The binder covered a mixed surface on its target, a DUF4325 domain-containing protein from candidate bacterial phyla: a serine-rich loop, a nearby arginine, and a largely nonpolar helix face running from a proline to a second arginine. The binder was a helical miniprotein of 87 residues. However plausible they seem, all the structures and binding effects described here were computed, and none was measured.

Target sequence: MTIYIVKFGSVLTSRQAGKEAYAAFLPTMKTAAPDEEVLVDFDGISSFSPSWGDEFLTPLQNMFGDRLTLKNVSNPSVALTIATLGRINGIEFKTS

Starting binder: MSRKAKKLVKKLGRKFLKAFRKTFGVKSDEKAERLAGKAFEKYLALLFDEEDLEKAAEVFPDDEELEDMFVKDLIHEFEWLDKGLLN

Predicted starting complex, target first:
Amino acid sequence: MTIYIVKFGSVLTSRQAGKEAYAAFLPTMKTAAPDEEVLVDFDGISSFSPSWGDEFLTPLQNMFGDRLTLKNVSNPSVALTIATLGRINGIEFKTS
Amino acid sequence: MSRKAKKLVKKLGRKFLKAFRKTFGVKSDEKAERLAGKAFEKYLALLFDEEDLEKAAEVFPDDEELEDMFVKDLIHEFEWLDKGLLN
Repeated sequence: MTIYIVKFGSVLTSRQAGKEAYAAFLPTMKTAAPDEEVLVDFDGISSFSPSWGDEFLTPLQNMFGDRLTLKNVSNPSVALTIATLGRINGIEFKTS
Repeated sequence: MSRKAKKLVKKLGRKFLKAFRKTFGVKSDEKAERLAGKAFEKYLALLFDEEDLEKAAEVFPDDEELEDMFVKDLIHEFEWLDKGLLN
């Protein structure tokens, strides 16, 4: 399963927007097979804030664990948010 | 906002101003301080709510790598969104 996060917009800021995106995508996430890998692709993202990511990536990591991989994370905003959430929540996000 | 969070914001603001001058070559100290200050307040509010700042204060104060990543991101935001203000 690949989540193209840009479908929620190229500027991902606002905690409320992150909550709404997670809730909207939750039914699709529940269709993943028990061992299915989940990829989040950040291609096309201009801005990605810790508040948005904490409402989307953090619960996604809790759901999928080692099955979650983050892809195309070189954008400075994306890199900062991943590092910040990892430190705050004690998570080591898997990246490719 | 806590004392730790306020100290973090001041530190990040000073680091951003230094990087702003270096990156964009603004010679006037008054212009650099005005533009960098406004951009810092705007982008900080865009990227962090108060809860985020309090959490960040627990991980940033002694983490120069995260501080440098923060500054790099704010420079990137200015370059993409507001670089016209240098004219």

Each variant was built on the best design so far, the incumbent, and its substitutions were carried forward only if it outranked that design. Substituted residues always belong to the binder.

The first variant changed glutamate 77 to valine in the binder's fourth helix, where the glutamate hydrogen-bonded to target Ser47. For the complex, this was predicted to be an affinity-reducing change. No reliable bound arrangement emerged, possibly because a short, nonpolar side chain could not engage the serine's hydroxyl.

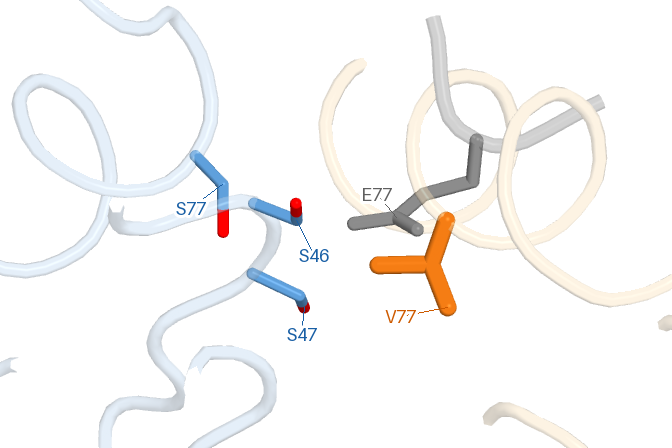
Glutamate 77 (gray) to valine (orange), with target Ser46, Ser47 and Ser77 in blue. Only one of the repeated predictions is pictured each time, with dashes for its possible hydrogen bonds; the text goes by what most predictions agree on, which may be fewer bonds.

Glutamate 33 to lysine reversed a charge in the second helix, at a position with no consistent target contact. Of the incumbent and the variant, neither was predicted to be the better binder. The lysine found no lasting partner either, which suggested that the position lay outside the interface.

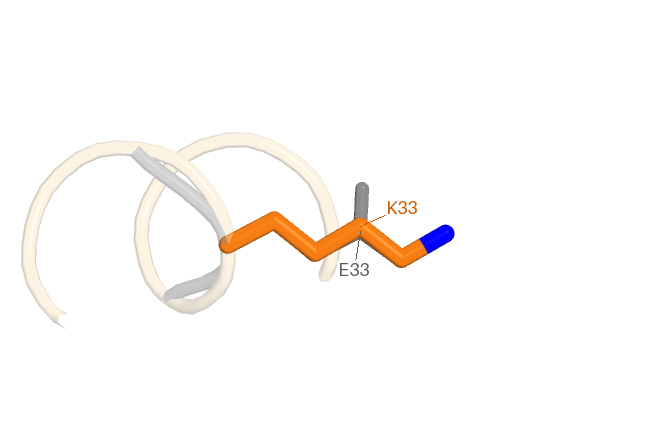
Glutamate 33 to lysine, with no target residue near enough to be drawn.

Leucine 46 to isoleucine came together with aspartate 49 to lysine. The leucine, in the second helix, rested against target Thr13, while the aspartate, in the following loop, formed a salt bridge with target Arg15. In predicted binding, the pair was a step backward from the incumbent. The variant could not be placed with confidence. Repulsion between lysine and arginine was a plausible cause, but the leucine's replacement could also have contributed.

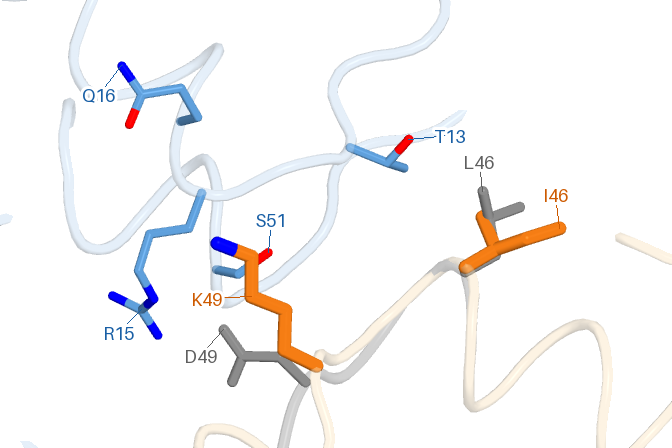
Leucine 46 to isoleucine and aspartate 49 to lysine, with target Thr13, Arg15, Gln16 and Ser51.

Glutamate 77 to leucine put a larger hydrocarbon than valine in place of the hydrogen-bonding partner of target Ser47. The substitution was computed to be unfavorable for binding. The binder's placement was again uncertain, suggesting that nonpolar bulk could not stand in for a polar group here.

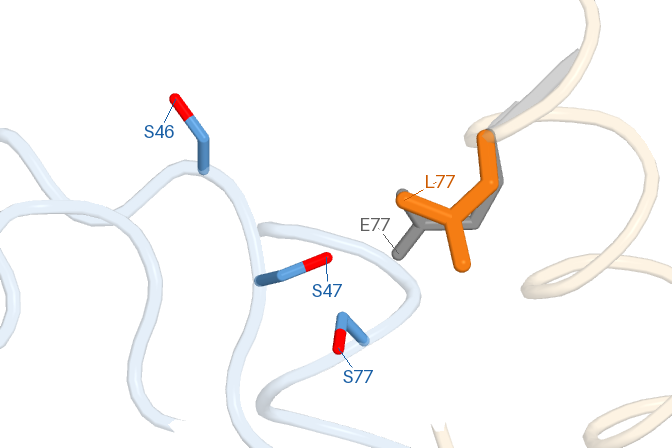
Glutamate 77 to leucine, beside target Ser46, Ser47 and Ser77.

Glutamate 77 to glutamine exchanged the carboxylate that bonded to target Ser47 for an amide of similar reach. This was modelled as an affinity-enhancing change, and the variant became the incumbent. Binder Gln77 kept that hydrogen bond and also bonded to the backbone of target Ser46, probably because an amide can donate hydrogen bonds as well as accept them. Binder His76 reached the same backbone, while binder Asp73 lost its bond to the backbone of target Ser77.

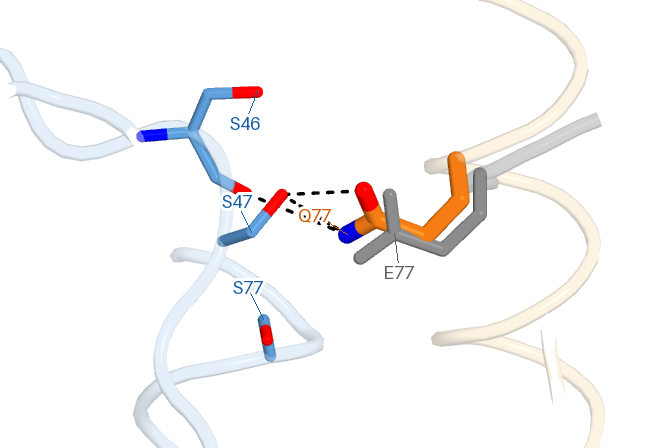
Glutamate 77 to glutamine, beside target Ser46, Ser47 and Ser77.

Glutamate 51 to arginine was paired with glutamine 77 to glycine. The glutamate, in the third helix, only grazed target Arg15, whereas the glutamine bonded to target Ser46 and Ser47. Of the two designs, the incumbent was by far the better predicted binder. The variant had no dependable bound structure. Loss of the amide, a helix loosened by glycine and repulsion between arginines were all possible causes.

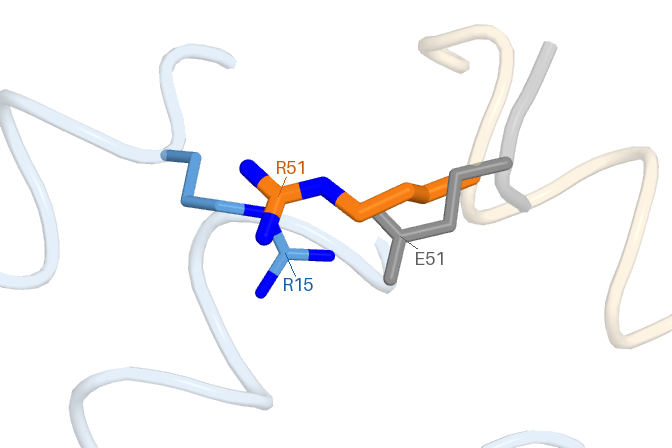
Glutamate 51 to arginine, with target Arg15.

Lysine 55 to arginine altered a third-helix residue that lay against target Ile88. In modelled binding, it was neither a gain nor a loss, and the lysine stayed. The arginine kept that packing and showed a salt bridge to target Asp54 and a hydrogen bond to target Asn89. These polar contacts may only have repaid the cost of displacing water.

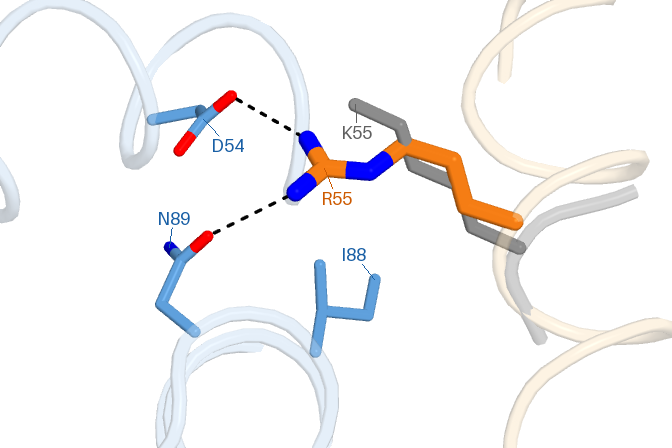
Lysine 55 to arginine, among target Asp54, Ile88 and Asn89.

Leucine 66 to tyrosine enlarged a fourth-helix residue that leaned on target Arg87. It was predicted to be strongly favorable for binding and was carried forward. The tyrosine packed against target Leu80 and Thr84 and hydrogen-bonded to the threonine, so a ring tipped with a hydroxyl seemed well matched to this partly polar patch. Binder Phe60 now met target Arg87, although binder Asp63 lost its salt bridge to that arginine and binder Val59 left target Ile88.

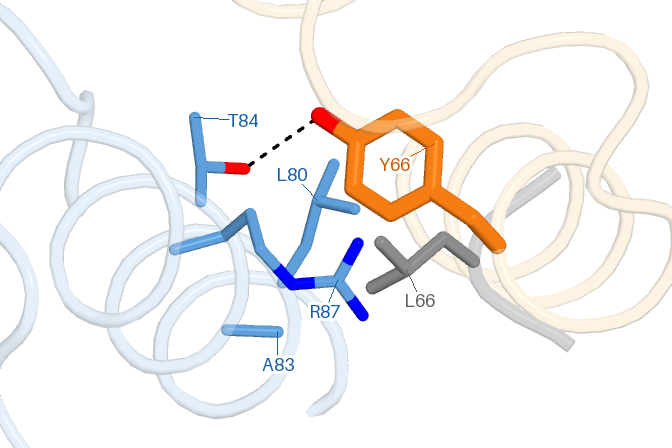
Leucine 66 to tyrosine, with target Leu80, Ala83, Thr84 and Arg87.

Glutamine 77 to asparagine shortened the side chain that packed against target Ser47 and bonded both to it and to the backbone of target Ser46. The change was computed to reduce affinity. Asparagine kept only the hydrogen bond to Ser47, suggesting that the amide needed glutamine's extra methylene to reach the backbone.

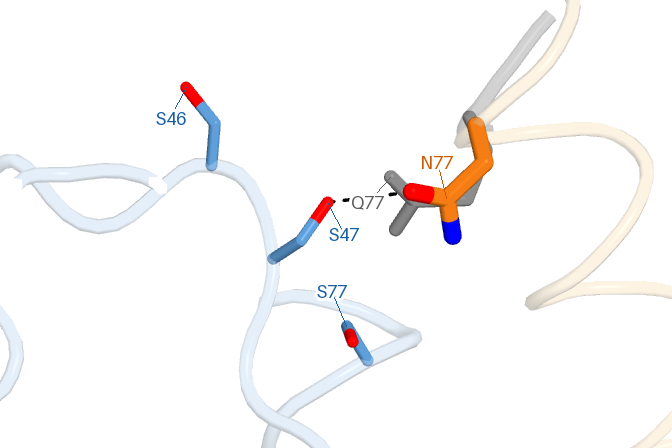
Glutamine 77 to asparagine, near target Ser46, Ser47 and Ser77.

Glutamine 77 to threonine offered a hydroxyl to the same target partners, Ser46 and Ser47. Between the two designs, the prediction favored the incumbent. Threonine likewise bonded only to Ser47, again pointing to insufficient reach. Elsewhere, binder Asp49 lost a hydrogen bond to target Ser51, and binder Asp52 came near the like charge of target Asp54.

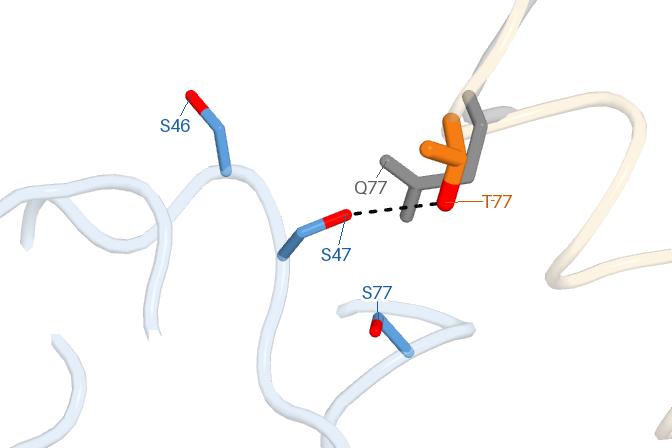
Glutamine 77 to threonine, near target Ser46, Ser47 and Ser77.

Phenylalanine 60 to arginine replaced a ring that sat against target Thr84 and Arg87, in the loop before the binder's fourth helix. For predicted binding, this was a large step backward. The new arginine still touched Arg87 but no longer Thr84, and the backbone of binder Val59 lost its hydrogen bond to Arg87. The likely costs were lost aromatic packing and positive charges set side by side.

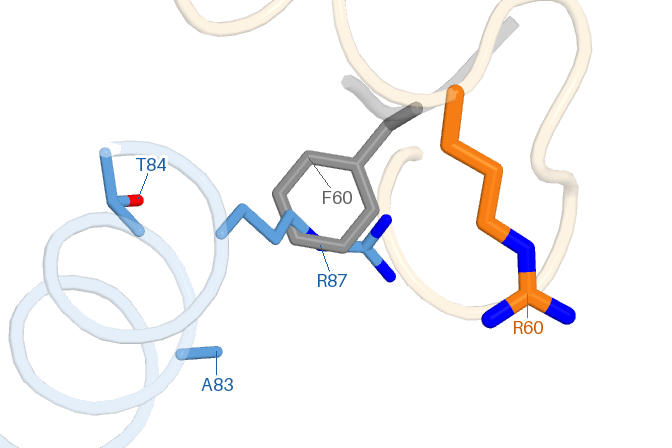
Phenylalanine 60 to arginine, with target Ala83, Thr84 and Arg87.

Phenylalanine 48 to arginine was combined with methionine 69 to glutamate. From its loop, the phenylalanine contacted target Pro50, Leu80 and Thr84, while the fourth-helix methionine covered target Ala79 and Leu80. The combination was predicted to be highly unfavorable for binding. No trustworthy complex resulted. Both substitutions put charge against a largely nonpolar surface, a likely penalty that could not be assigned to either alone.

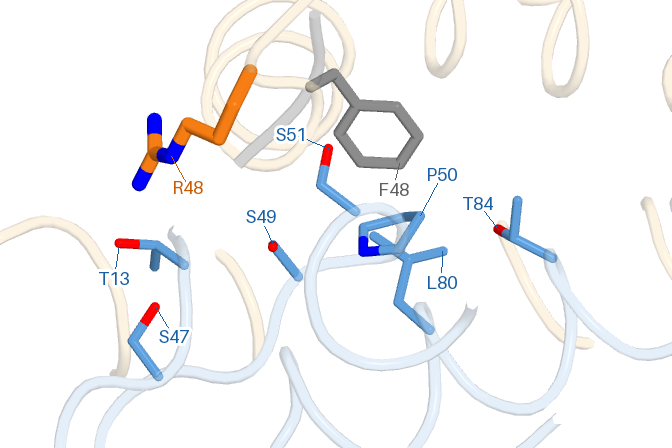
Phenylalanine 48 to arginine, with target residues including Pro50, Leu80 and Thr84.

Phenylalanine 70 to methionine and aspartate 73 to glutamine both fell in the fourth helix. Each old residue touched target Leu80, and the aspartate also lay against target Pro76 and hydrogen-bonded to target Ser77. Together they were modelled as a sharply affinity-reducing change. The methionine scarcely reached Leu80, while the glutamine bonded to the Ser77 backbone but left Pro76. Binder Met69 and Gln77 also lost their packing with target Ala79 and Ser47, respectively. The helix seemed to fit less closely, and either substitution could have been responsible.

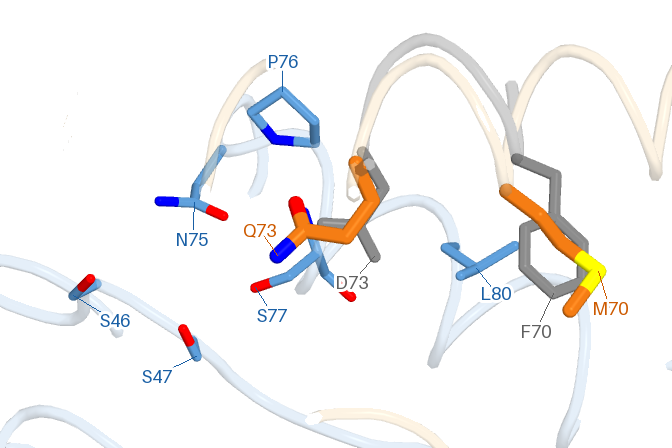
Phenylalanine 70 to methionine and aspartate 73 to glutamine, with target residues including Pro76, Ser77 and Leu80.

Aspartate 52 to proline was tested alongside phenylalanine 60 to arginine. The third-helix aspartate formed a salt bridge with target Arg15 and a hydrogen bond with target Ser51, and the ring rested on target Thr84 and Arg87. Of the two designs, the incumbent was expected to bind better. The proline packed against target Pro50, and the arginine made a backbone hydrogen bond with Arg87. Contacts shifted widely: binder Glu51 and Asp63 gained salt bridges to target Arg15 and Arg87, respectively, while binder Leu46 left target Thr13. This rearrangement may explain why the loss was milder than with the arginine alone.

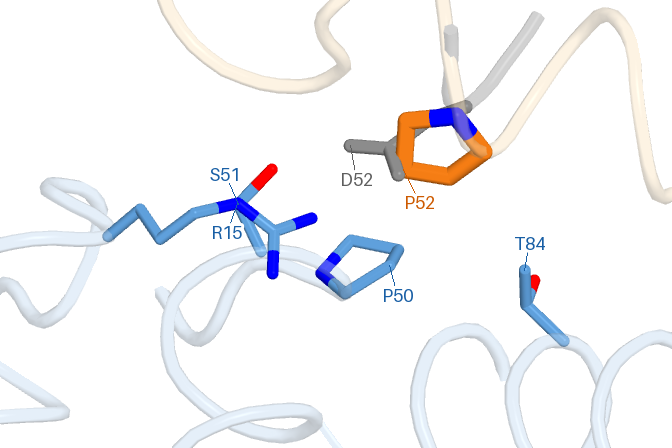
Aspartate 52 to proline, with target Arg15, Pro50, Ser51 and Thr84.

Histidine 76 to phenylalanine changed a fourth-helix ring that lay on target Pro76 and hydrogen-bonded to target Asn75 and the backbone of target Ser46. In predicted binding, it was an improvement, and the variant became the incumbent. Phenylalanine packed against the same residues without the hydrogen bonds, and binder Val59 regained target Ile88. Broader packing apparently outweighed the lost polar contacts.

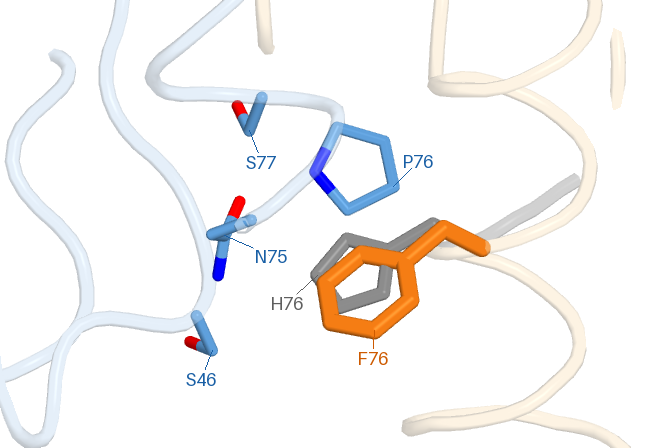
Histidine 76 to phenylalanine, with target Ser46, Asn75, Pro76 and Ser77.

Glutamate 51 to tyrosine placed an aromatic side chain where the glutamate had merely brushed target Arg15. It was computed to be neutral for binding and was not kept. Binder Asp49 gained a salt bridge with that arginine, but the tyrosine itself hardly made contact, consistent with a position on the rim of the interface.

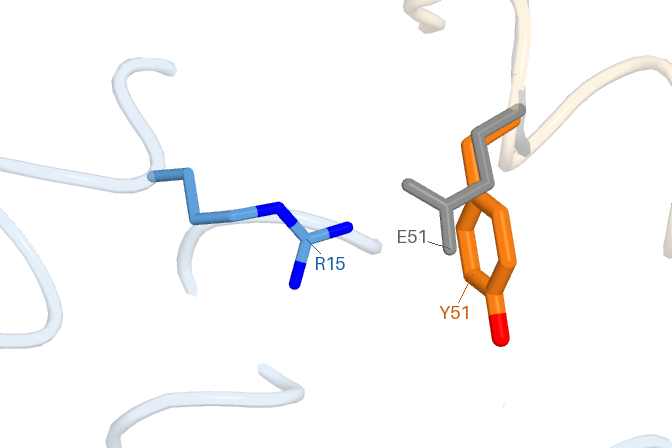
Glutamate 51 to tyrosine, with target Arg15.

Aspartate 73 to alanine came with phenylalanine 76 to histidine. The aspartate touched target Pro76 and Leu80 and bonded to target Ser77, while the phenylalanine covered target Ser46, Asn75 and Pro76. The pair was predicted to enhance affinity, and both were carried forward. Alanine kept the packing with Pro76 and Leu80, and histidine touched only Pro76. Binder Leu47 reached target Ser77, while binder Met69 left target Ala79. Because the histidine restored the residue of an earlier, lower-ranked incumbent, the gain pointed to alanine, which probably suited the helix and avoided burying a charge.

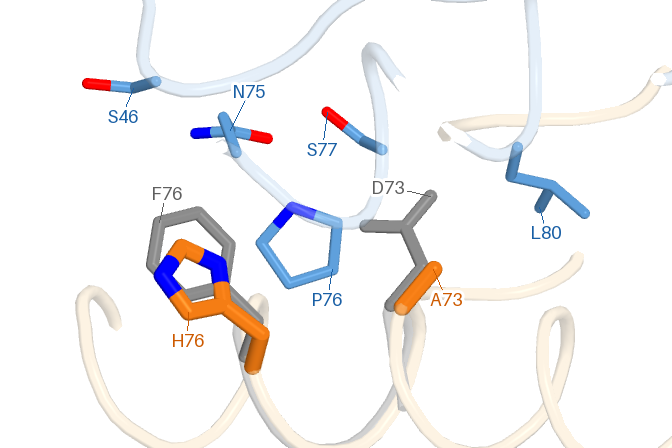
Aspartate 73 to alanine and phenylalanine 76 to histidine, with target Ser46, Asn75, Pro76, Ser77 and Leu80.

Histidine 76 to asparagine and glutamine 77 to alanine shrank neighboring residues, the first resting on target Pro76 and the second bonded to target Ser46 and Ser47. The better predicted binder was the incumbent, by a wide margin. Asparagine still met Pro76, but alanine made no hydrogen bonds and only skimmed Ser47. Losing glutamine's amide fitted the earlier results at that position, though the histidine's share remained unknown.

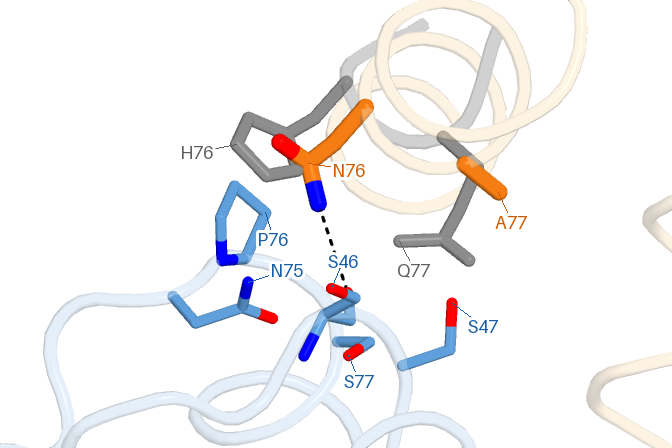
Histidine 76 to asparagine and glutamine 77 to alanine, with target Ser46, Ser47, Asn75, Pro76 and Ser77.

Phenylalanine 48 to tryptophan was joined by valine 59 to glutamate. The phenylalanine sat among target Pro50, Leu80 and Thr84, and the third-helix valine touched target Arg87 and Ile88, with a backbone hydrogen bond to the arginine. In computed binding, the pair was a major step backward. Both new residues kept the same partners, binder Leu47 left target Ser77, and binder Met69 regained target Ala79. These small shifts did not explain so large a loss.

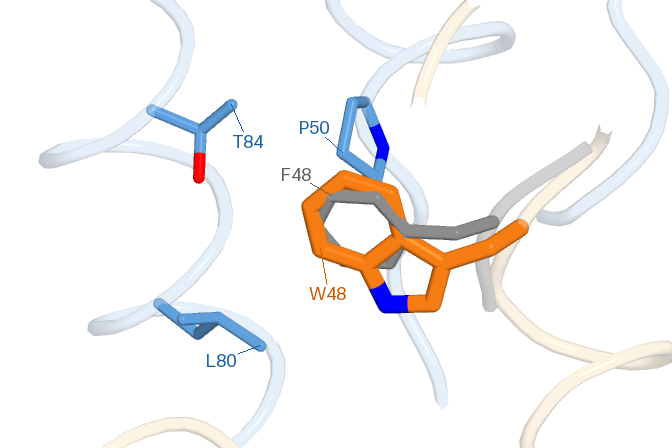
Phenylalanine 48 to tryptophan, with target Pro50, Leu80 and Thr84.

The best design overall carried leucine 66 to tyrosine, aspartate 73 to alanine and glutamate 77 to glutamine. It was predicted to bind far better than the starting binder, and its interface was modelled with confidence.

Final binder: MSRKAKKLVKKLGRKFLKAFRKTFGVKSDEKAERLAGKAFEKYLALLFDEEDLEKAAEVFPDDEEYEDMFVKALIHQFEWLDKGLLN

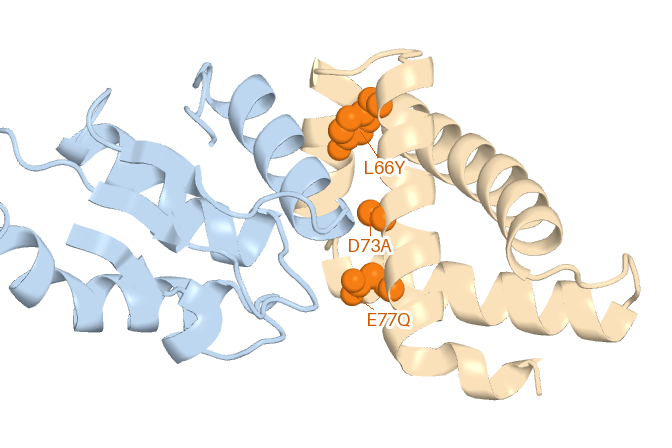
The final complex, with the target in pale blue, the binder in pale orange and the side chains that differ from the start as orange spheres.

Taken together, the predictions favored a binder that covered the target's helix with uncharged side chains and met its serine loop with a long, neutral amide. The clearest preferences were tyrosine at binder position 66, against target Leu80 and Thr84; phenylalanine over arginine at 60, beside target Arg87; and glutamine at 77, reaching target Ser46 and Ser47. A small, nonpolar alanine suited position 73. At 76, phenylalanine outranked histidine alongside binder Asp73 but was never tried with Ala73.

Binder Phe48, Val59, Met69 and Phe70 supplied further nonpolar packing, and binder Asp49 and Asp52 faced target Ser51 and Arg15. These were changed only in pairs, so the case for keeping any one of them was less certain. The substitutions made singly at binder positions 33, 51 and 55 had little predicted effect. The predictions argued against short or nonpolar side chains at 77, positive charge at 60 and, more tentatively, new charges on the nonpolar surface around target Leu80 and Ile88.